Side-chain swaps in a nanobody directed at a Taeniidae thioredoxin domain

The target is a thioredoxin domain-containing protein from Taeniidae, or possibly one domain of it: MSKYEGSVQELDPHRLGQIEKQSRYSKTTHVILFYAAWCGHCEDLMSTFNEAAKVLSAKYSDIAFGKIDASKYKQELVHHDIKGYPTLMTLVDGNYKKFSGKRTLENISDFVGNSMSK

The starting binder is a nanobody of 125 residues: QVQLVESGGGVVQPGRSLRLSCAASGSTSGIKIMGWYRQAPGKQRELVASIFLLGGSTNYADSVKGRFTISRDNSKNTMYLQMNSLKPEDTAVYYCYAEEALIVDPDGVTGYAYWGQGTQVTVSS

Structure prediction before any mutation:
């Protein structure tokens, strides 16, 4: 189990639920990739997502990165309204925001930075 | 469209085994993952096991690791769950599920999930 900055944590529904409950009481921004293990577009994104975790964790102290297989946990994640793969979201103060646009390090970094702003 | 039909449920004594089957029919070429969920009375449906059709990678809930084995007949769209060392806690309706990939566009994939009708497994003396 990695504790280093920049680690992407593999999540299950129980751990995701804990993160969601704590989000309103924590300053931590969670960046969560909902993926499917069989999805090639998810595999293509994974290297960029891992790099974003490294870069942004070095820049911000209150950020955590996770991923969860939403095809494996289809029923448990029914209320997250995951319509396709990959889906990238931030969770800030109990609220999800969904990334849209070209999946570059710059665009993901901007999205995360904007999600952290009040 | 895909149809999933479960079979093999029943009543057994603790410590015994059962084998569940899930036959997929219809337009099955897009299926990427199959698996088993179960739902005990008054509880939410929970993942038991899944198998990735390409490559055969498997996943199991902690509560069934070492006792249950998921497998697939590569020549058929039939999935199996071998349930050994059954406990009263395994009593539930077991549902087969499958997810197929729809081709949406070059930047993503929409999945579509199918569910079977369920088969009852009861473990009691």

Numbering runs sequentially along each chain and follows no antibody scheme. All structures, and all judgements of whether a swap helps or harms binding, are computed rather than measured.

The site is made largely of target loops, around Trp38 and His41, Ser71 to Glu76, Lys83 to Tyr85, and Arg103. Binder residues from all three complementarity-determining regions (CDRs) gather on target Trp38: Lys32 and Ile33 of CDR1, Phe52 of CDR2, and Glu99, Ala101 and Val109 of CDR3. Glu99 also forms a salt bridge with target Lys74, while the binder's framework rests against the stretch around Gln75. Each trial alters the best binder so far, called the reference, which at first is the starting design.

Trial 1 combines Phe52→Met, Val109→Thr, Thr110→Ile and Ala113→Phe, and predicted target engagement falls far below that of the reference. The variant cannot be placed reliably, so only the old contacts are known. Val109 lies against target Trp38 and Cys39, and Phe52 against target Ala37 and Trp38. A polar threonine and a flexible methionine may suit this nonpolar patch less well, though no swap is isolated.

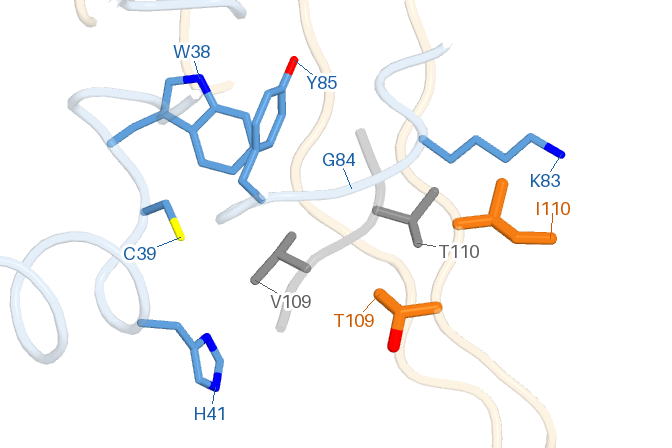
Val109→Thr and Thr110→Ile laid onto the reference pose near target Trp38, Cys39 and Tyr85, with old side chains gray, new ones orange and target residues blue. The close-ups each come from a single predicted structure, whose polar contacts are dashed; only those that persist from model to model count as bonds in the text.

In trial 2, Ser50→Asn, Gly108→Pro, Val109→Ile and Gly111→Tyr are predicted to make a far poorer binder than the reference. No dependable complex emerges. The replaced glycines make only glancing contact, but they flank the backbone hydrogen bond between Val109 and target Tyr85. Proline's rigidity or the added bulk could disturb that pairing.

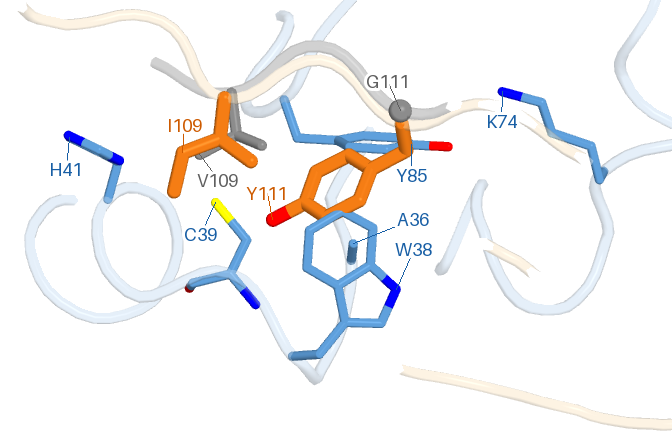
Gly111→Tyr and Val109→Ile laid onto the reference pose, with target Trp38, Lys74 and Tyr85.

Trial 3, comprising Tyr97→His, Asp107→Asn and Ala113→Val, is a large computed regression, and the variant's position is uncertain. In the reference, Tyr97 grazes target Ser71 and Lys72, Asp107 bonds to target Arg103 through its backbone, and Ala113 touches target Lys74. These modest contacts do not explain so large a loss.

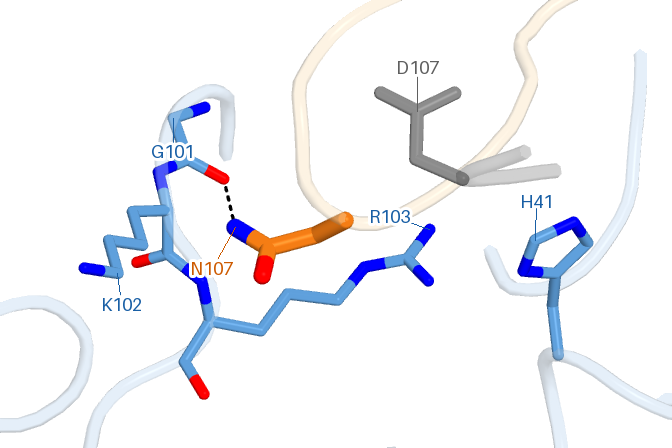
Asp107→Asn, with target His41, Lys102 and Arg103.

After Asn59→Lys, Pro106→Thr, Asp107→His and Val109→Leu in trial 4, the binder is expected to lose much affinity, and its modelled placement is unreliable. Asn59 hydrogen-bonds to target Lys72 in the reference, so a lysine there may bring like charges together. Removing Pro106, whose backbone bonds to target His41, might also loosen CDR3.

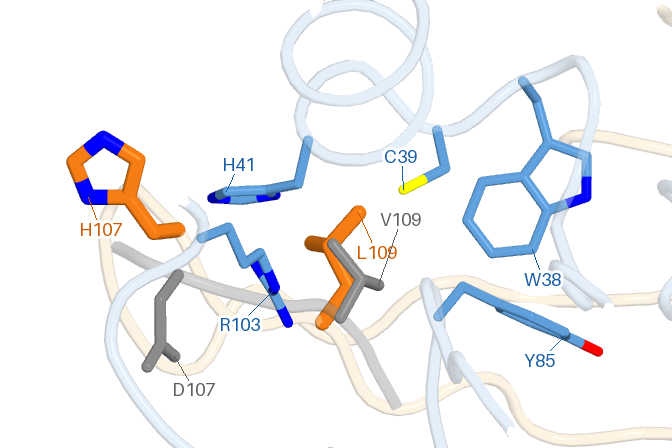
Val109→Leu and Asp107→His laid onto the reference pose, with target Trp38, His41 and Arg103.

With Phe52→Tyr, Ile103→Asp, Asp107→Gly and Gly108→Tyr applied in trial 5, predicted binding is enhanced, and all four swaps pass into the new reference. Tyr52 keeps the ring contact with target Ala37 and Trp38 and adds a hydrogen bond to target Asp69. Binder Asp103 bonds to target His41, where isoleucine had no steady partner, although the bond from Pro106 to that histidine is lost. Gly107 retains the backbone bond to target Arg103, which needs no side chain. Tyr108 covers target Gly84 and Tyr85 and bonds to the Gly84 backbone, plausibly using surface that glycine left open. The credit cannot be divided among the swaps.

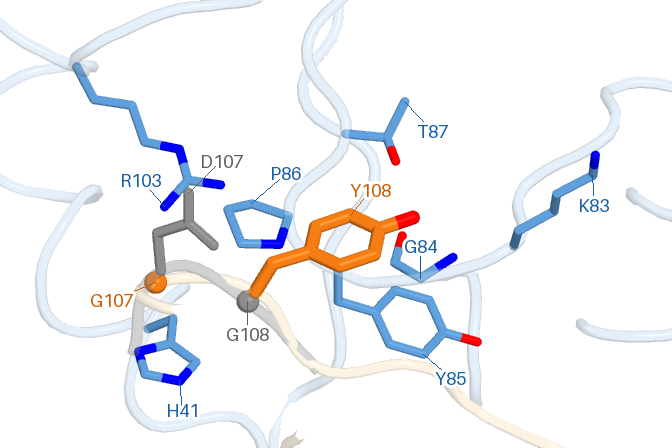
Gly108→Tyr and Asp107→Gly, with target Gly84, Tyr85 and Arg103.

Trial 6 introduces Ile33→Val, Tyr52→Phe, Asp103→Ser and Ala113→Asp, and the computed effect is reduced engagement. Val33 settles against target Trp38, which isoleucine only grazed, and Asp113 adds a salt bridge to target Lys74. However, the hydrogen bonds to target Asp69 and His41 vanish from binder positions 52 and 103, and framework Tyr37 loses target Glu76. The losses seem to outweigh the gains, and the reference stands.

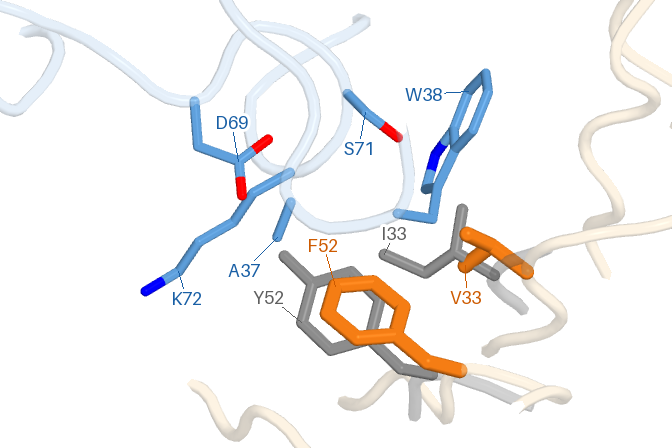
Tyr52→Phe and Ile33→Val, with target Ala37, Trp38 and Asp69.

In trial 7, Tyr52→Glu, Asn59→Asp and Tyr108→Val are predicted to leave the binder about as good as the reference, which is retained. Glu52 gives up the ring contacts and sits near the like charge of target Asp69, while Val108 reaches only target Gly84. Asp59 gains a salt bridge with target Lys72, which may compensate. An even result can thus conceal opposing changes.

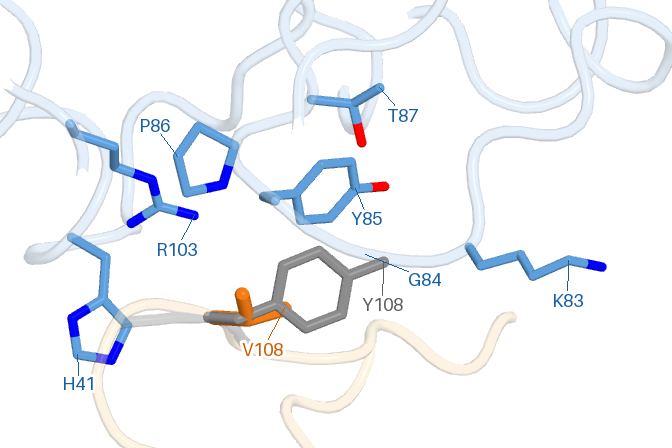
Tyr108→Val, with target Gly84, Tyr85 and Pro86.

Trial 8, comprising Lys32→Thr, Tyr52→Arg, Asn59→Gly and Gly107→Ser, is a steep predicted decline and yields no trustworthy arrangement of the chains. Lys32 and Tyr52 both lean on target Trp38 in the reference, and Asn59 on target Lys72. The swaps may strip away this packing, and the chance for Arg52 to pair with target Asp69 does not rescue the set.

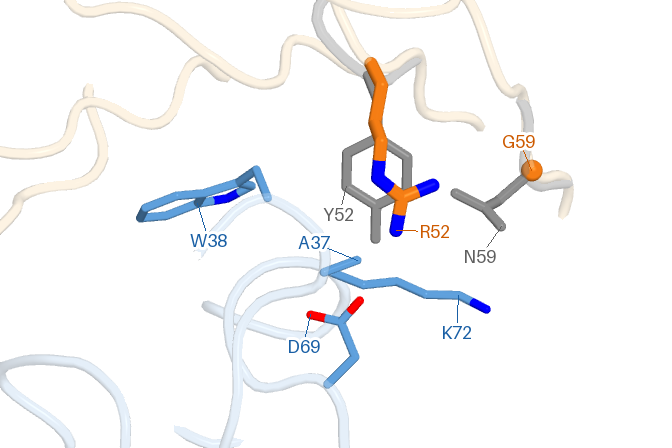
Tyr52→Arg and Asn59→Gly laid onto the reference pose, with target Trp38, Asp69 and Lys72.

After Tyr97→Lys, Asp103→Gln, Tyr108→Gly and Ala113→Gln in trial 9, modelled affinity drops sharply, and the new contacts cannot be assigned. Glycine necessarily removes the ring that covers target Gly84 and Tyr85. Lys97 replaces a tyrosine bonded to the backbone of target Ser71, and may be repelled by the target's nearby Lys72 and Lys74.

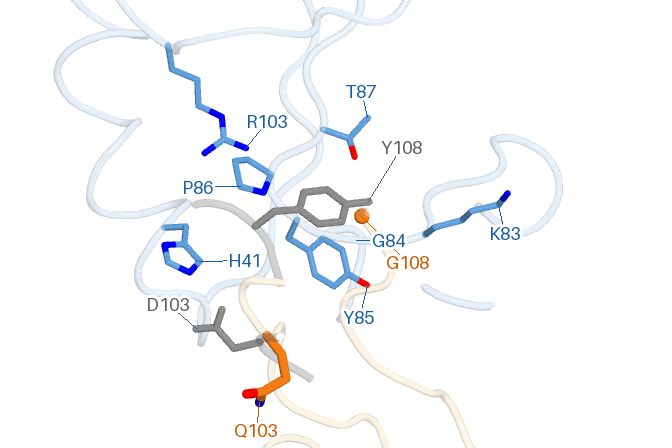
Tyr108→Gly and Asp103→Gln laid onto the reference pose, with target His41, Gly84 and Tyr85.

With Lys32→Asn, Glu99→Asp and Tyr108→Phe applied in trial 10, binding is expected to be greatly reduced, and no convincing complex is found. In the reference, Glu99 lies against target Trp38, hydrogen-bonds to Ser71 and Tyr85, and pairs with Lys74. Aspartate keeps the charge but is one methylene shorter, perhaps too short to reach these partners. Phe108 lacks the hydroxyl available to bond with target Gly84, and Asn32 may cover Trp38 less well, so the cause remains open.

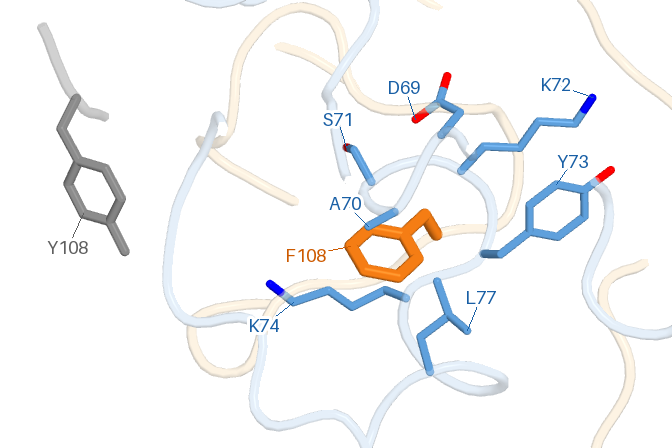
Tyr108→Phe laid onto the reference pose, with target Ser71, Lys72 and Lys74 among the residues drawn.

Trial 11 combines Ile33→Val, Gly111→Ile and Ala113→Asp, and predicted engagement improves greatly, making this variant the reference. Ile111 keeps glycine's backbone hydrogen bond with target Lys83 and adds a branched hydrocarbon against target Trp38, Gly84 and Tyr85, a good match for aromatic surface. Val33 again meets Trp38, and Asp113 again pairs with target Lys74. Elsewhere, Glu99 gains a hydrogen bond to Trp38 and Tyr108 reaches target Pro86, while framework Tyr37 loses some contacts. Because Val33 and Asp113 also appear in the poorer variant of trial 6, Ile111 is a tempting explanation, but that variant also lacked Tyr52 and Asp103.

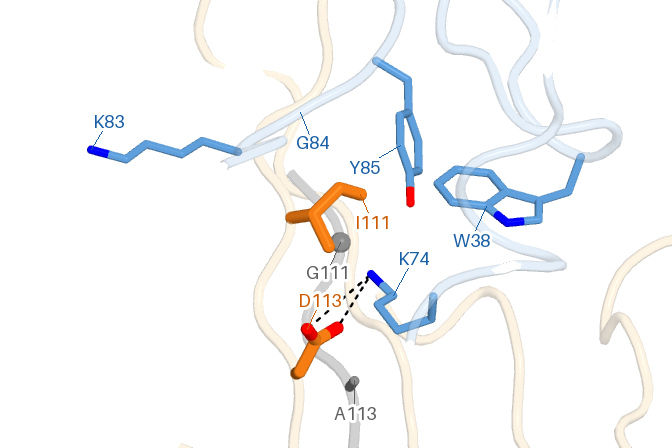
Gly111→Ile and Ala113→Asp, with target Trp38, Lys74 and Tyr85.

In trial 12, Tyr52→Phe, Gly107→Asp, Thr110→Lys and Ile111→Ala are predicted to give a poorer binder than the new reference. Ala111 preserves the backbone bond and still touches target Tyr85, but no longer reaches Trp38 or Gly84, and Phe52 also loses Trp38. Lys110 stays as peripheral as threonine was. Asp107 gains a salt bridge with target Arg103, apparently too little to repay the lost packing.

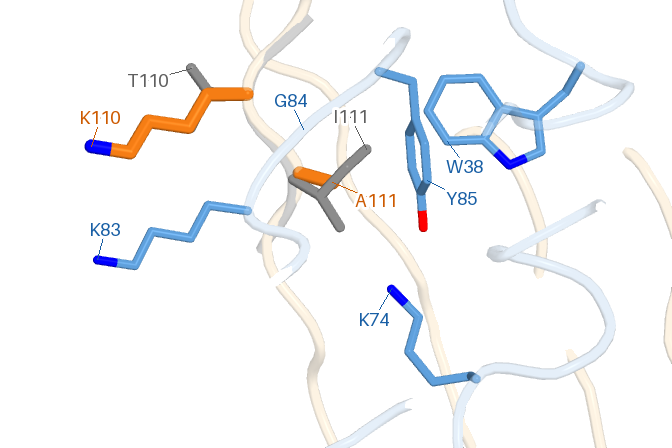
Ile111→Ala and Thr110→Lys, with target Trp38, Lys83, Gly84 and Tyr85.

Trial 13, comprising Gly55→Ser, Glu100→Ala and Leu102→Ile, brings essentially no computed change and is not carried forward. None of these binder positions has a lasting contact with the target before or after, which probably accounts for their tolerance.

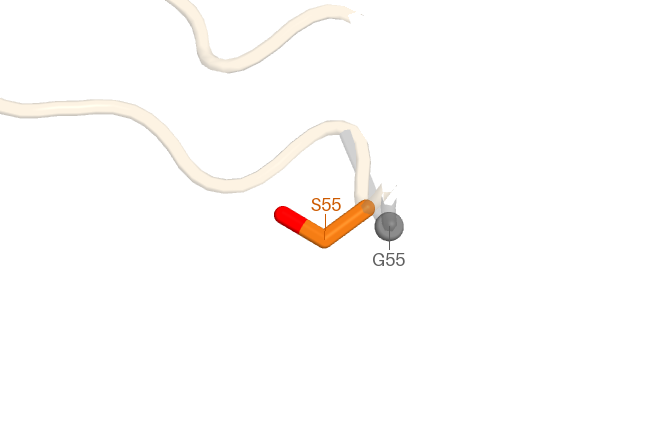
Gly55→Ser, with no target residue close enough to be drawn.

After Tyr52→Phe, Gly107→Leu, Tyr108→Arg and Asp113→Glu in trial 14, a large loss of affinity is predicted, with the binding geometry unresolved. Tyr108 in the reference spans target Gly84 to Pro86 and touches target Arg103, so arginine would trade a fitted ring for possible repulsion. The longer Glu113 might also pair less neatly with target Lys74.

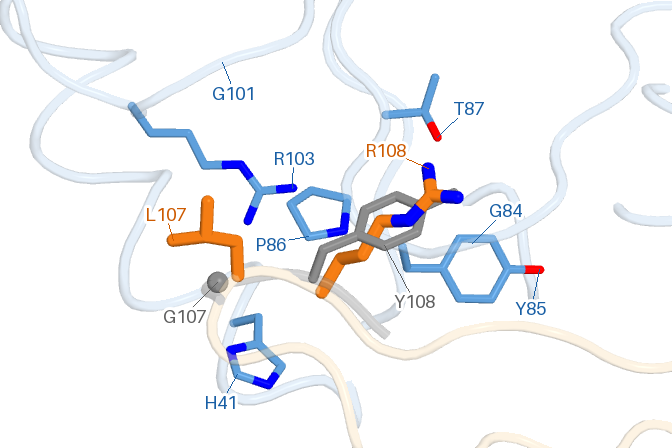
Tyr108→Arg and Gly107→Leu, with target Tyr85, Pro86 and Arg103.

With Tyr52→Phe, Glu100→Ala, Gly107→Tyr and Ile111→Arg applied in trial 15, modelled binding is reduced. Arg111 adds hydrogen bonds to target Tyr85 and the Ile82 backbone, but it leaves target Trp38 and brings positive charge near Lys74. Tyr107 exchanges the backbone bond to target Arg103 for contact with target Lys102. Phe52 loses target Ala37, Val33 loses Trp38, and position 100 stays out of the interface. Here too, new polar contacts seem not to replace what is lost.

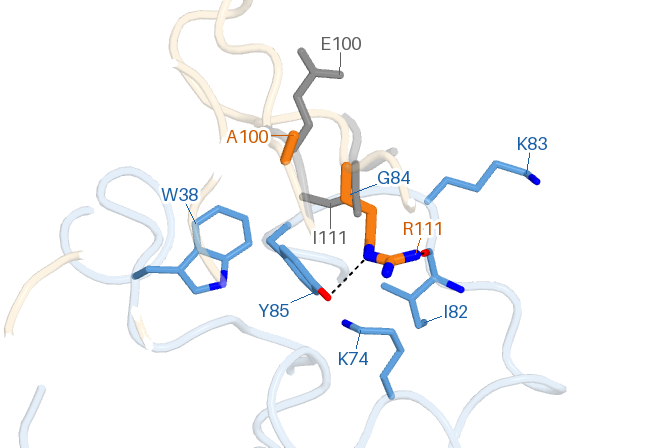
Ile111→Arg and Glu100→Ala, with target Trp38, Lys74, Ile82 and Tyr85.

Trial 16 introduces Tyr52→Trp, Asn59→Ser and Tyr108→Asp, and predicted engagement is far weaker, without a credible bound structure. Aspartate cannot cover target Gly84, Tyr85 and Pro86 as tyrosine does, and tryptophan may crowd target Ala37 and Trp38. Asn59 only brushes target Lys72 in the reference, making its replacement a less likely cause.

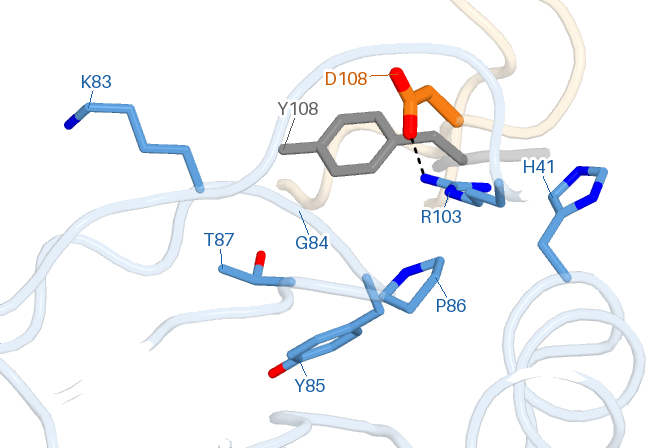
Tyr108→Asp, with target Gly84, Tyr85, Pro86 and Arg103.

The best design overall is that of trial 11, which has a confidently modelled interface and is predicted to bind far better than the start. It carries Ile33→Val, Phe52→Tyr, Ile103→Asp, Asp107→Gly, Gly108→Tyr, Gly111→Ile and Ala113→Asp, giving the sequence: QVQLVESGGGVVQPGRSLRLSCAASGSTSGIKVMGWYRQAPGKQRELVASIYLLGGSTNYADSVKGRFTISRDNSKNTMYLQMNSLKPEDTAVYYCYAEEALDVDPGYVTIYDYWGQGTQVTVSS

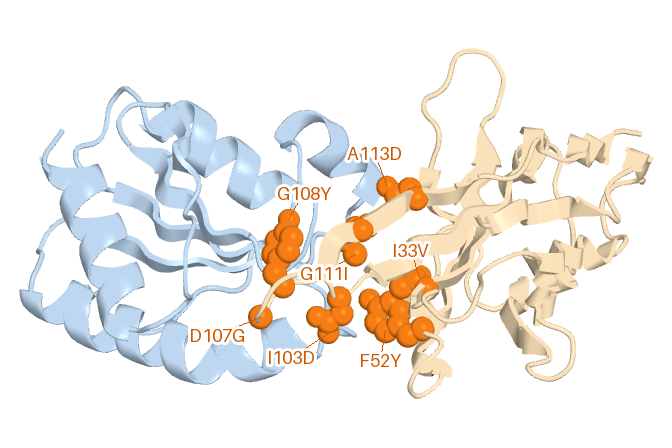
The whole final complex, with the target pale blue, the binder pale orange and side chains that differ from the start as orange spheres.

Since every trial changes several residues, preferences at single positions are inferences. The predictions favor a binder that encloses target Trp38 and Tyr85, using nonpolar side chains at Val33, Ala101, Val109 and Ile111, the long chain of Lys32, and tyrosines at 52 and 108. Every return to Phe52 belongs to a poorer variant, although the Tyr52 bond to target Asp69 does not persist in the final model. Around this core, the favored binder offers Glu99 and Asp113 to target Lys74 and Asp103 to target His41, while its backbone at 107, 109 and 111 bonds to target Arg103, Tyr85 and Lys83, respectively. The predictions argue against putting positive charge near target Lys72, Lys74 or Arg103, shortening binder Glu99 or Ile111, replacing Tyr108 with glycine or a charged residue, and disturbing Val109. They give no advantage to a new salt bridge that comes at the expense of packing around target Trp38.